Scientist: How does a small binder compete with water for a surface of helix and strand that mixes greasy and charged side chains? Our target is a putative restriction endonuclease domain-containing protein from Burkholderiales.

The target reads: MAVSLQKMTLADFLAWEAHQPERHECFRGKTFARVGGTARHNRVILNLASRIGDHLDGTGCQVFAQSMKVQVADGVLYPDVMVTCGKAQAGDEQIVTDPRLIVEVLFPSTRGYDKRDKFVAYRTLASLREYVLIDPAKRQVEVFTLVDAGAWLLTDQSTAGVLSLTSIDCQLSMESVFKGVESQAQ

The starting minibinder reads: MDAYLKELEMTEEQFEFVFNFYRRFTGYDVTKDQLAEKLIETGGIKFINGEAIPTPNFNELIR

Here is the predicted structure of the unmutated complex.
Amino acid sequence: MAVSLQKMTLADFLAWEAHQPERHECFRGKTFARVGGTARHNRVILNLASRIGDHLDGTGCQVFAQSMKVQVADGVLYPDVMVTCGKAQAGDEQIVTDPRLIVEVLFPSTRGYDKRDKFVAYRTLASLREYVLIDPAKRQVEVFTLVDAGAWLLTDQSTAGVLSLTSIDCQLSMESVFKGVESQAQ
Amino acid sequence: MDAYLKELEMTEEQFEFVFNFYRRFTGYDVTKDQLAEKLIETGGIKFINGEAIPTPNFNELIR
């Protein structure tokens, strides 16, 4: 359930969240408690994070799942999967400001979330090169990719057999992305 | 709808892709005509060489 509060600065939000029993997102002046996902949702996140992590090993890039914050102009969000290729995150850091790749995995409950507002917010980050939207129940995969001259390309990769993540030079079979996941469609 | 597709410079298949994406992404229960009108107004997505390009006005399209 979203609780409408006075508009808060980043510092105010972080101080407030530190005293809450659960993690929260903040955007457009409101806070939202993070809700739990389904098994399907969690399975896809783990499949992605594990395989992307293996691909990135030995590079200057790191993948994080669910627990790292991303600061955007209008708030602080927790992406399902996020890759950053800047400063190494090896200690007590809780916030990333320079994600290269973000993946959002849909699940049935969207209370307190507005996926379109989150996408708009993430695109304000100059570091972002790719944004992936996955519906695991319907096995739909859509990818926004930054291309030449700052233009974005929207592709439907649902039937491609491969998830292509050009921002990190990674290709994953769709079989591996959805390993252990029941689809809702017959 | 044919007049809309001509103005948008989209095939029926391209428009169907955008329509299904838009409803899924926004959750709005729009008709095809309503989406076509908003696409014309905003220019939020265009097809260039068969590829879907979210333009700088994409944010207005999904608002």
């Amino acid at each position: 359930m979203a609780v409408s509060l006075q508009k808060m600065t980043l510092a105010d939000f972080l101080a407030w969240e530190a005293h809450q029993p659960e993690r929260h997102e903040c955007f457009r002046g409101k806070t939202f408690a993070r809700v739990g996902g389904t098994a399907r949702h969690n399975r896809v996140i783990l499949n992605l994070a594990s395989r992307i992590g293996d691909h990135l090993d030995g590079t200057g890039c790191q993948v994080f799942a669910q627990s790292m914050k991303v600061q955007v102009a209008d708030g602080v969000l927790y992406p399902d999967v996020m890759v950053t290729c800047g400063k190494a995150q090896a200690g007590d850091e809780q916030i990333v400001t320079d994600p290269r790749l973000i993946v959002e995995v849909l699940f049935p409950s969207t209370r307190g979330y507005d996926k379109r507002d989150k996408f708009v917010a993430y695109r304000t980050l100059a570091s972002l090169r790719e944004y992936v939207l996955i519906d695991p129940a319907k096995r739909q995969v859509e990818v926004f990719t930054l291309v030449d001259a700052g233009a974005w390309l929207l592709t439907d990769q649902s039937t491609a057999g491969v998830l292509s993540l050009t921002s990190i030079d990674c290709q994953l079979s769709m079989e591996s992305v959805f390993k252990g996941v029941e689809s809702q469609a017959q | 709808m044919d007049a809309y597709l001509k103005e948008l410079e989209m095939t029926e298949e391209q428009f169907e892709f955008v329509f299904n994406f838009y409803r899924r992404f926004t959750g709005y229960d729009v008709t095809k005509d309503q989406l076509a009108e908003k696409l014309i107004e905003t220019g939020g997505i265009k097809f260039i060489n068969g590829e879907a390009i979210p333009t700088p006005n994409f944010n207005e399209l999904i608002r």

Colleague: Every structure and binding outcome here is predicted, and none is measured.

Scientist: What does the binder edit Arg63Glu do, at the tail?

Colleague: The start has no reliable placement, so Arg63 has no assignable partners. The candidate is predicted to bind about equally well. It too remains unplaced, and the start stays the running best.

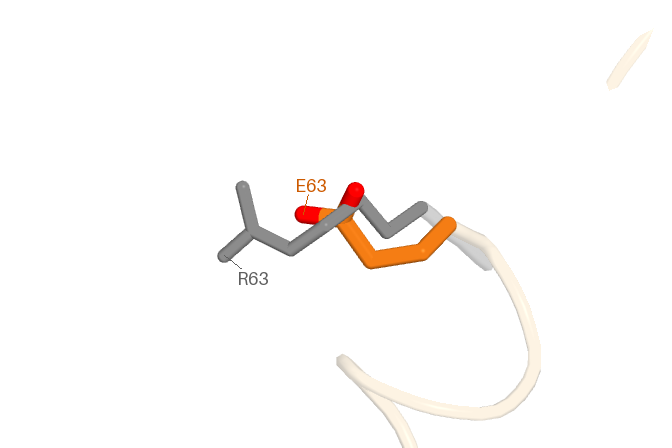
Arg63Glu, old side chain gray and new orange, with no target residue near enough to appear in blue. Only one of the repeated predictions is pictured each time, with dashes for its possible hydrogen bonds; a bond that most other predictions lack is treated as absent in the text.

Scientist: And Phe17Val in helix 2, with Ala52Lys in strand 2?

Colleague: Neither original has known contacts. This is expected to be a weaker binder and is dropped, with no dependable pose to explain why.

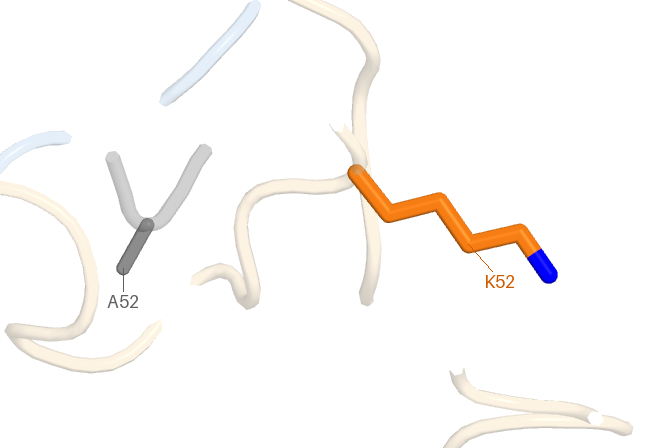
Ala52Lys, with the old binder overlaid on the new pose and no target residue nearby.

Scientist: What about Phe17Leu and Ala52Val, at the same positions?

Colleague: The pair is predicted to bind worse. Placement again stays uncertain, leaving the cause open and the start in place.

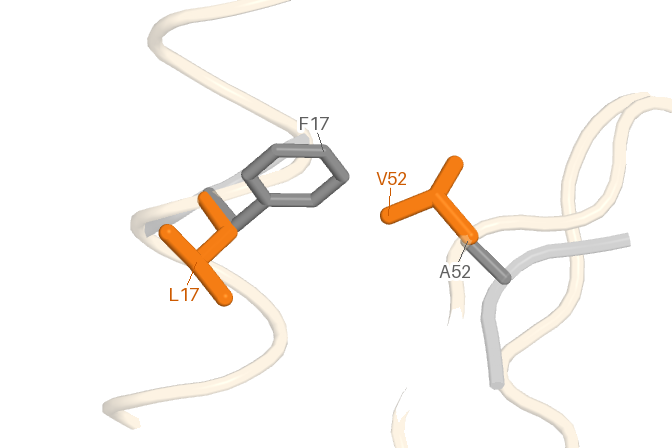
Ala52Val and Phe17Leu, similarly overlaid, with no target residue nearby.

Scientist: Take Leu35Val in helix 3 and Asn59Asp in helix 4, both without established partners.

Colleague: These edits are predicted to stabilize the complex and carry forward. A defined pose appears, with Asp59 resting against target Val120 and forming a salt bridge with target Arg123. Val35 makes no lasting contact, so charge pairing is the likelier cause, though neither edit is isolated.

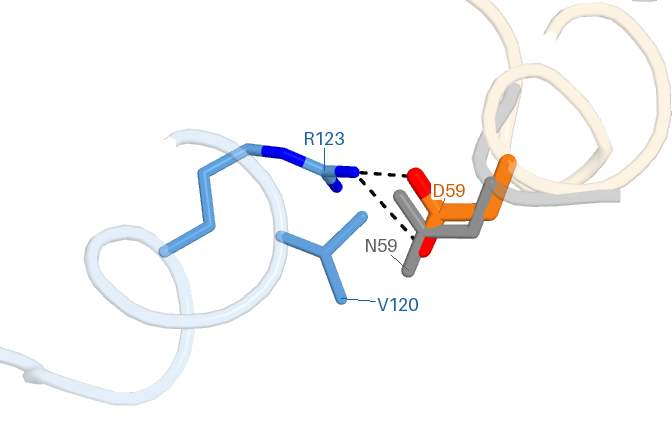
Asn59Asp beside target Val120 and Arg123.

Scientist: What of Ala3Pro in helix 1, where alanine has no consistent target contact?

Colleague: It is predicted to bind much the same and is not kept. Binder Phe25 gains contact with target Phe144, but Pro3 stays off the interface, probably explaining the indifference.

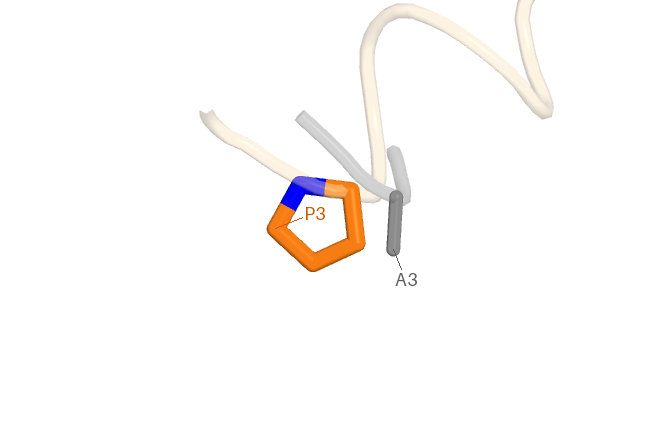
Ala3Pro, with no target residue nearby.

Scientist: How about Phe25Arg with Phe58Lys?

Colleague: Binder Phe25, in helix 2, nestles against target Lys115, Arg116, Phe119 and Leu133. Binder Phe58, in helix 4, meets target Phe119 and Phe144. The candidate is expected to be a far weaker binder and is discarded. Its pose becomes uncertain, plausibly because positive charges suit neither the greasy patch nor its basic neighbours.

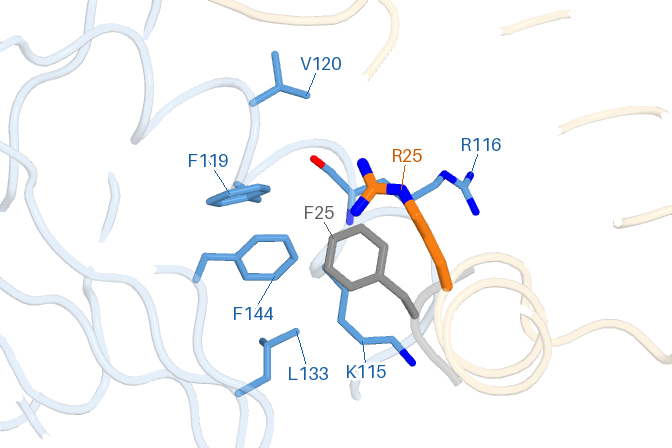
Phe25Arg overlaid on the earlier pose, near target Lys115, Arg116, Phe119 and Leu133.

Scientist: And Ala52Ile with Ile62Leu?

Colleague: Binder Ala52 touches target Leu154, and their backbones hydrogen-bond. Binder Ile62, in helix 4, lies against target Arg116 and bonds to it through the backbone. The edits are predicted to destabilize the complex and are dropped. No clear placement survives; altered side-chain shape may disturb either bond.

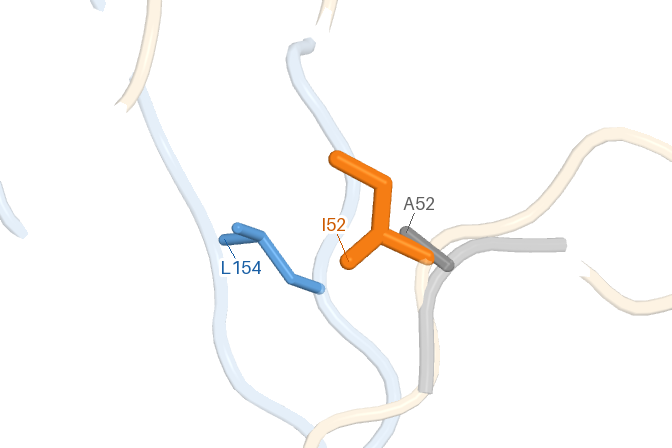
Ala52Ile beside target Leu154.

Scientist: What about Phe25Val alone, removing the ring that meets target Phe119 and Leu133?

Colleague: It is predicted to bind comparably, so the running best stands. Val25 touches only target Arg116, adding a hydrogen bond between backbones. Binder Phe17 gains target Glu142, while binder Thr26 and Ile53 lose target Arg116 and Leu153, respectively. The gains may offset the lost packing.

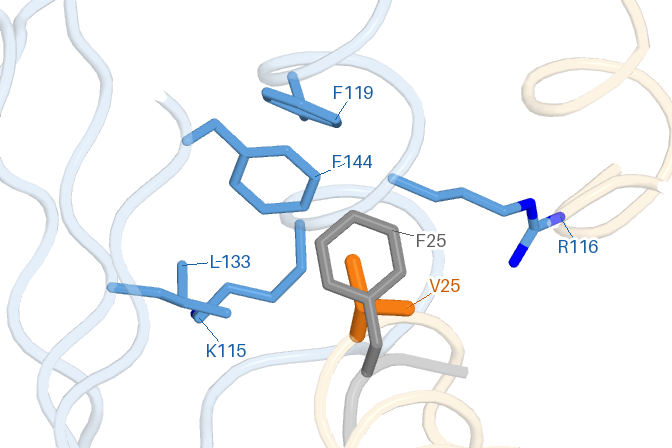
Phe25Val among target Lys115, Arg116, Phe119, Leu133 and Phe144.

Scientist: Consider Phe25Trp in that same patch, with Glu51Ile, where the strand 2 glutamate touches target Leu153.

Colleague: This candidate is predicted to bind worse and is set aside. It lacks a trustworthy pose. Tryptophan may be too bulky, but either edit could be responsible.

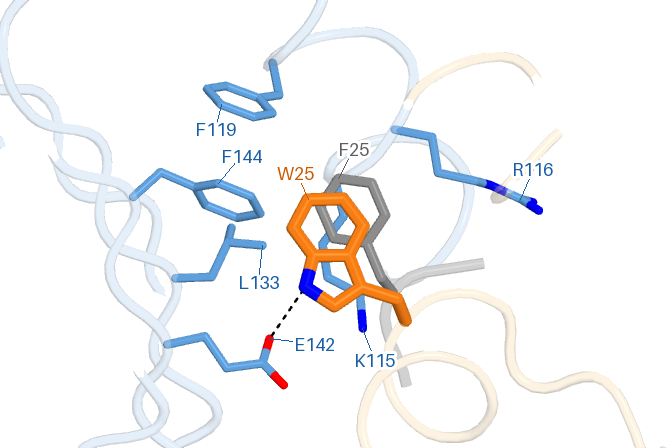
Phe25Trp near target Lys115, Arg116, Phe119, Leu133, Glu142 and Phe144.

Scientist: What does Pro54Ser do? That strand 2 proline touches target Phe144, Trp152, Leu153 and Leu154.

Colleague: It is expected to be a far stronger binder and becomes the running best. Ser54 touches only target Trp152, but their backbones now hydrogen-bond. Proline lacks an amide hydrogen, so replacing it probably extends the strand pairing. Binder Arg24 also gains a salt bridge to target Asp156, while binder Phe25 and Ile53 reach target Phe144 and Ala151, respectively.

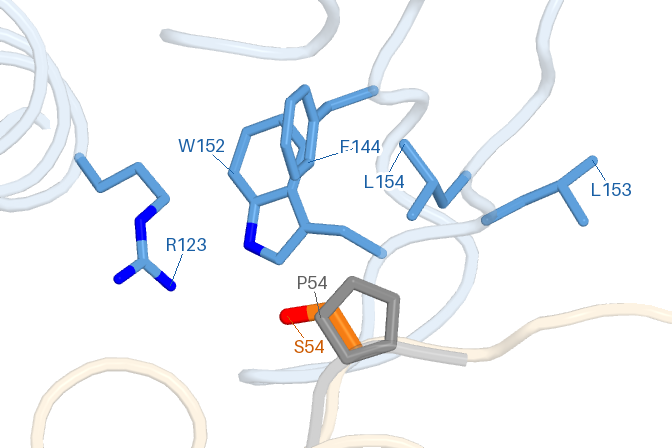
Pro54Ser near target Phe144, Trp152, Leu153 and Leu154.

Scientist: And Ala52Glu with Ile62Glu, where the backbone bonds to target Leu154 and Arg116?

Colleague: They are predicted to destabilize the complex greatly and are rejected. The binder's placement becomes unreliable, perhaps because partly burying carboxylates costs too much, even near an arginine.

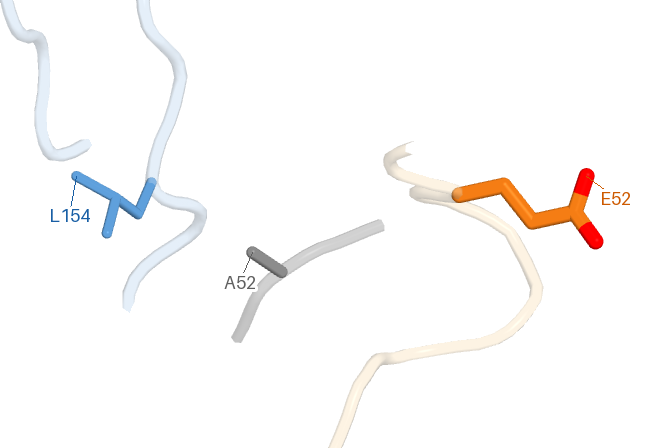
Ala52Glu overlaid on the earlier pose, beside target Leu154.

Scientist: What about Lys38Tyr in helix 3, where lysine has no regular target partner?

Colleague: Predicted binding is essentially unchanged, and lysine stays. Tyrosine finds no partner either, presumably lying outside the interface.

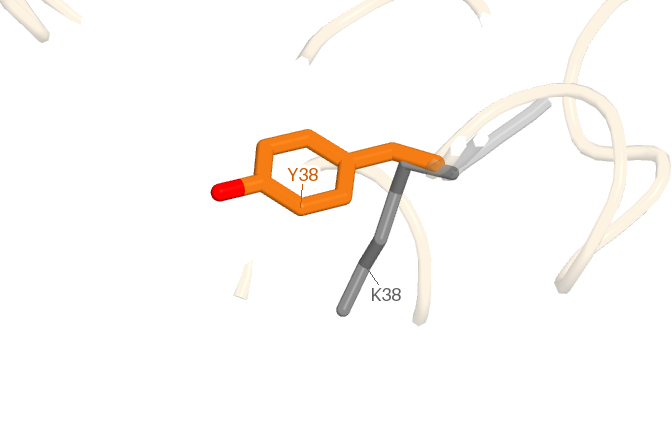
Lys38Tyr, with no target residue nearby.

Scientist: How do Phe21Tyr and Ile53Val fare?

Colleague: Binder Phe21, in helix 2, contacts target Glu142, Phe144 and Leu154; binder Ile53 contacts target Ala151 and Leu153. The pair is predicted to bind far worse and is dropped. Tyr21 keeps its partners, Val53 loses target Leu153, and binder Ile45 gains target Leu154. A buried hydroxyl or thinner packing might contribute, but the contacts hardly explain so large a loss.

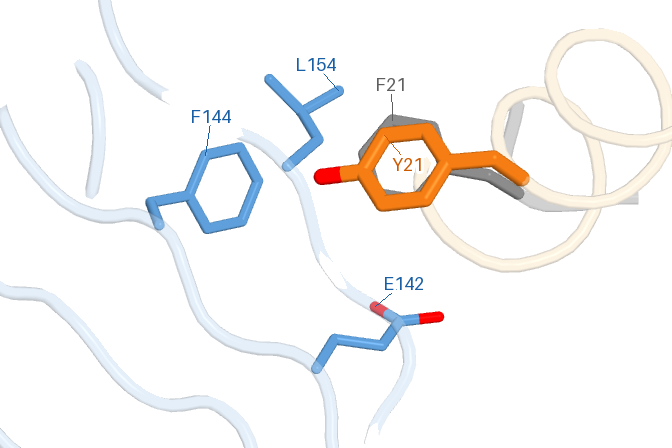
Phe21Tyr against target Glu142, Phe144 and Leu154.

Scientist: And Phe21Leu with Ala52Leu, where both originals engage target Leu154?

Colleague: A weaker binder is expected, so neither stays. Leu52 keeps the backbone bond, but Leu21 loses target Leu154, perhaps lacking the reach. Binder Arg24 trades its salt bridge for a hydrogen bond to target Gln140, and binder Tyr28 loses packing with target Arg116. New packing by binder Ile45 and Ser54 apparently cannot compensate.

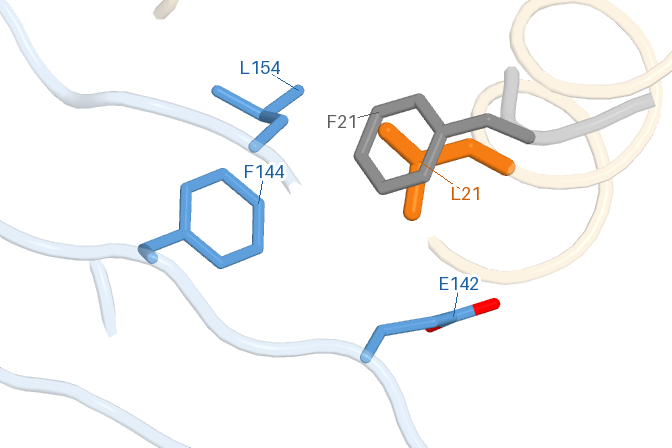
Phe21Leu near target Glu142, Phe144 and Leu154.

Scientist: What about Phe47Ile with Ser54Leu?

Colleague: Binder Phe47, in strand 1, has no persistent target contact, while binder Ser54 pairs with target Trp152. The candidate is predicted to bind better, and both edits stay. Ile47 remains unengaged. Leu54 keeps the backbone bond and presses against target Phe144, Trp152 and Leu154, and binder Phe25 gains target Lys115. Binder Arg24, Ile53 and Phe58 lose target Asp156, Ala151 and Phe144, respectively. Leucine plausibly combines strand pairing with hydrophobic burial, though its effect is not isolated.

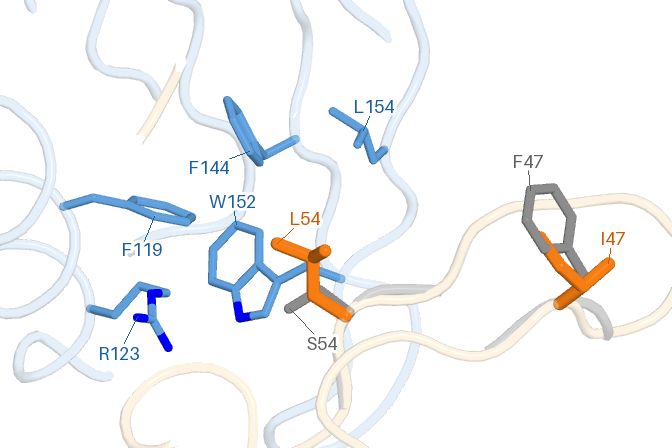
Ser54Leu and Phe47Ile, with target Phe119, Arg123, Phe144, Trp152 and Leu154.

Scientist: Which design is best overall?

Colleague: The one carrying Leu35Val, Phe47Ile, Pro54Leu and Asn59Asp. It is predicted to bind far better than the start, with a confidently modelled interface: MDAYLKELEMTEEQFEFVFNFYRRFTGYDVTKDQVAEKLIETGGIKIINGEAILTPNFDELIR

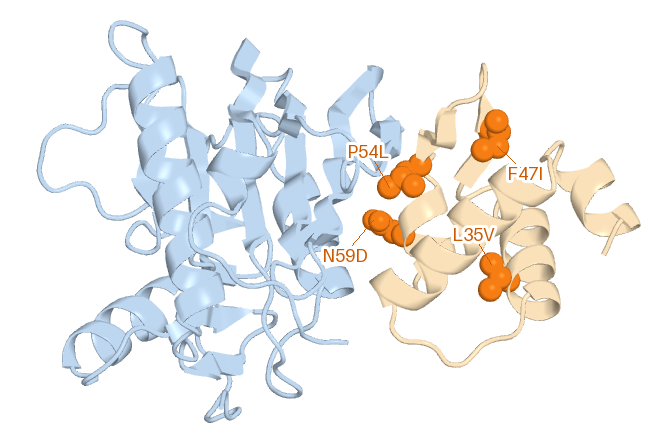
The final complex, target pale blue and binder pale orange, with changed side chains as orange spheres.

Scientist: So what does this target want?

Colleague: The predictions favor a binder strand whose positions 52 and 54 pair with the backbones of target Leu154 and Trp152. That suggests alanine at 52 and, at 54, a hydrophobic residue with an amide hydrogen, such as leucine. They also favor binder Phe21 against target Phe144, binder Ile53 against target Leu153, and a nonpolar side chain at binder position 25, where valine matches phenylalanine. In binder helix 4, Phe58, Asp59 and Ile62 suit target Phe119, Arg123 and Arg116, respectively.

They disfavor proline at binder position 54. Charges at 25, 58 or 62, larger residues at 52, and replacing Phe21 also look unfavorable, though those warnings rest on paired edits.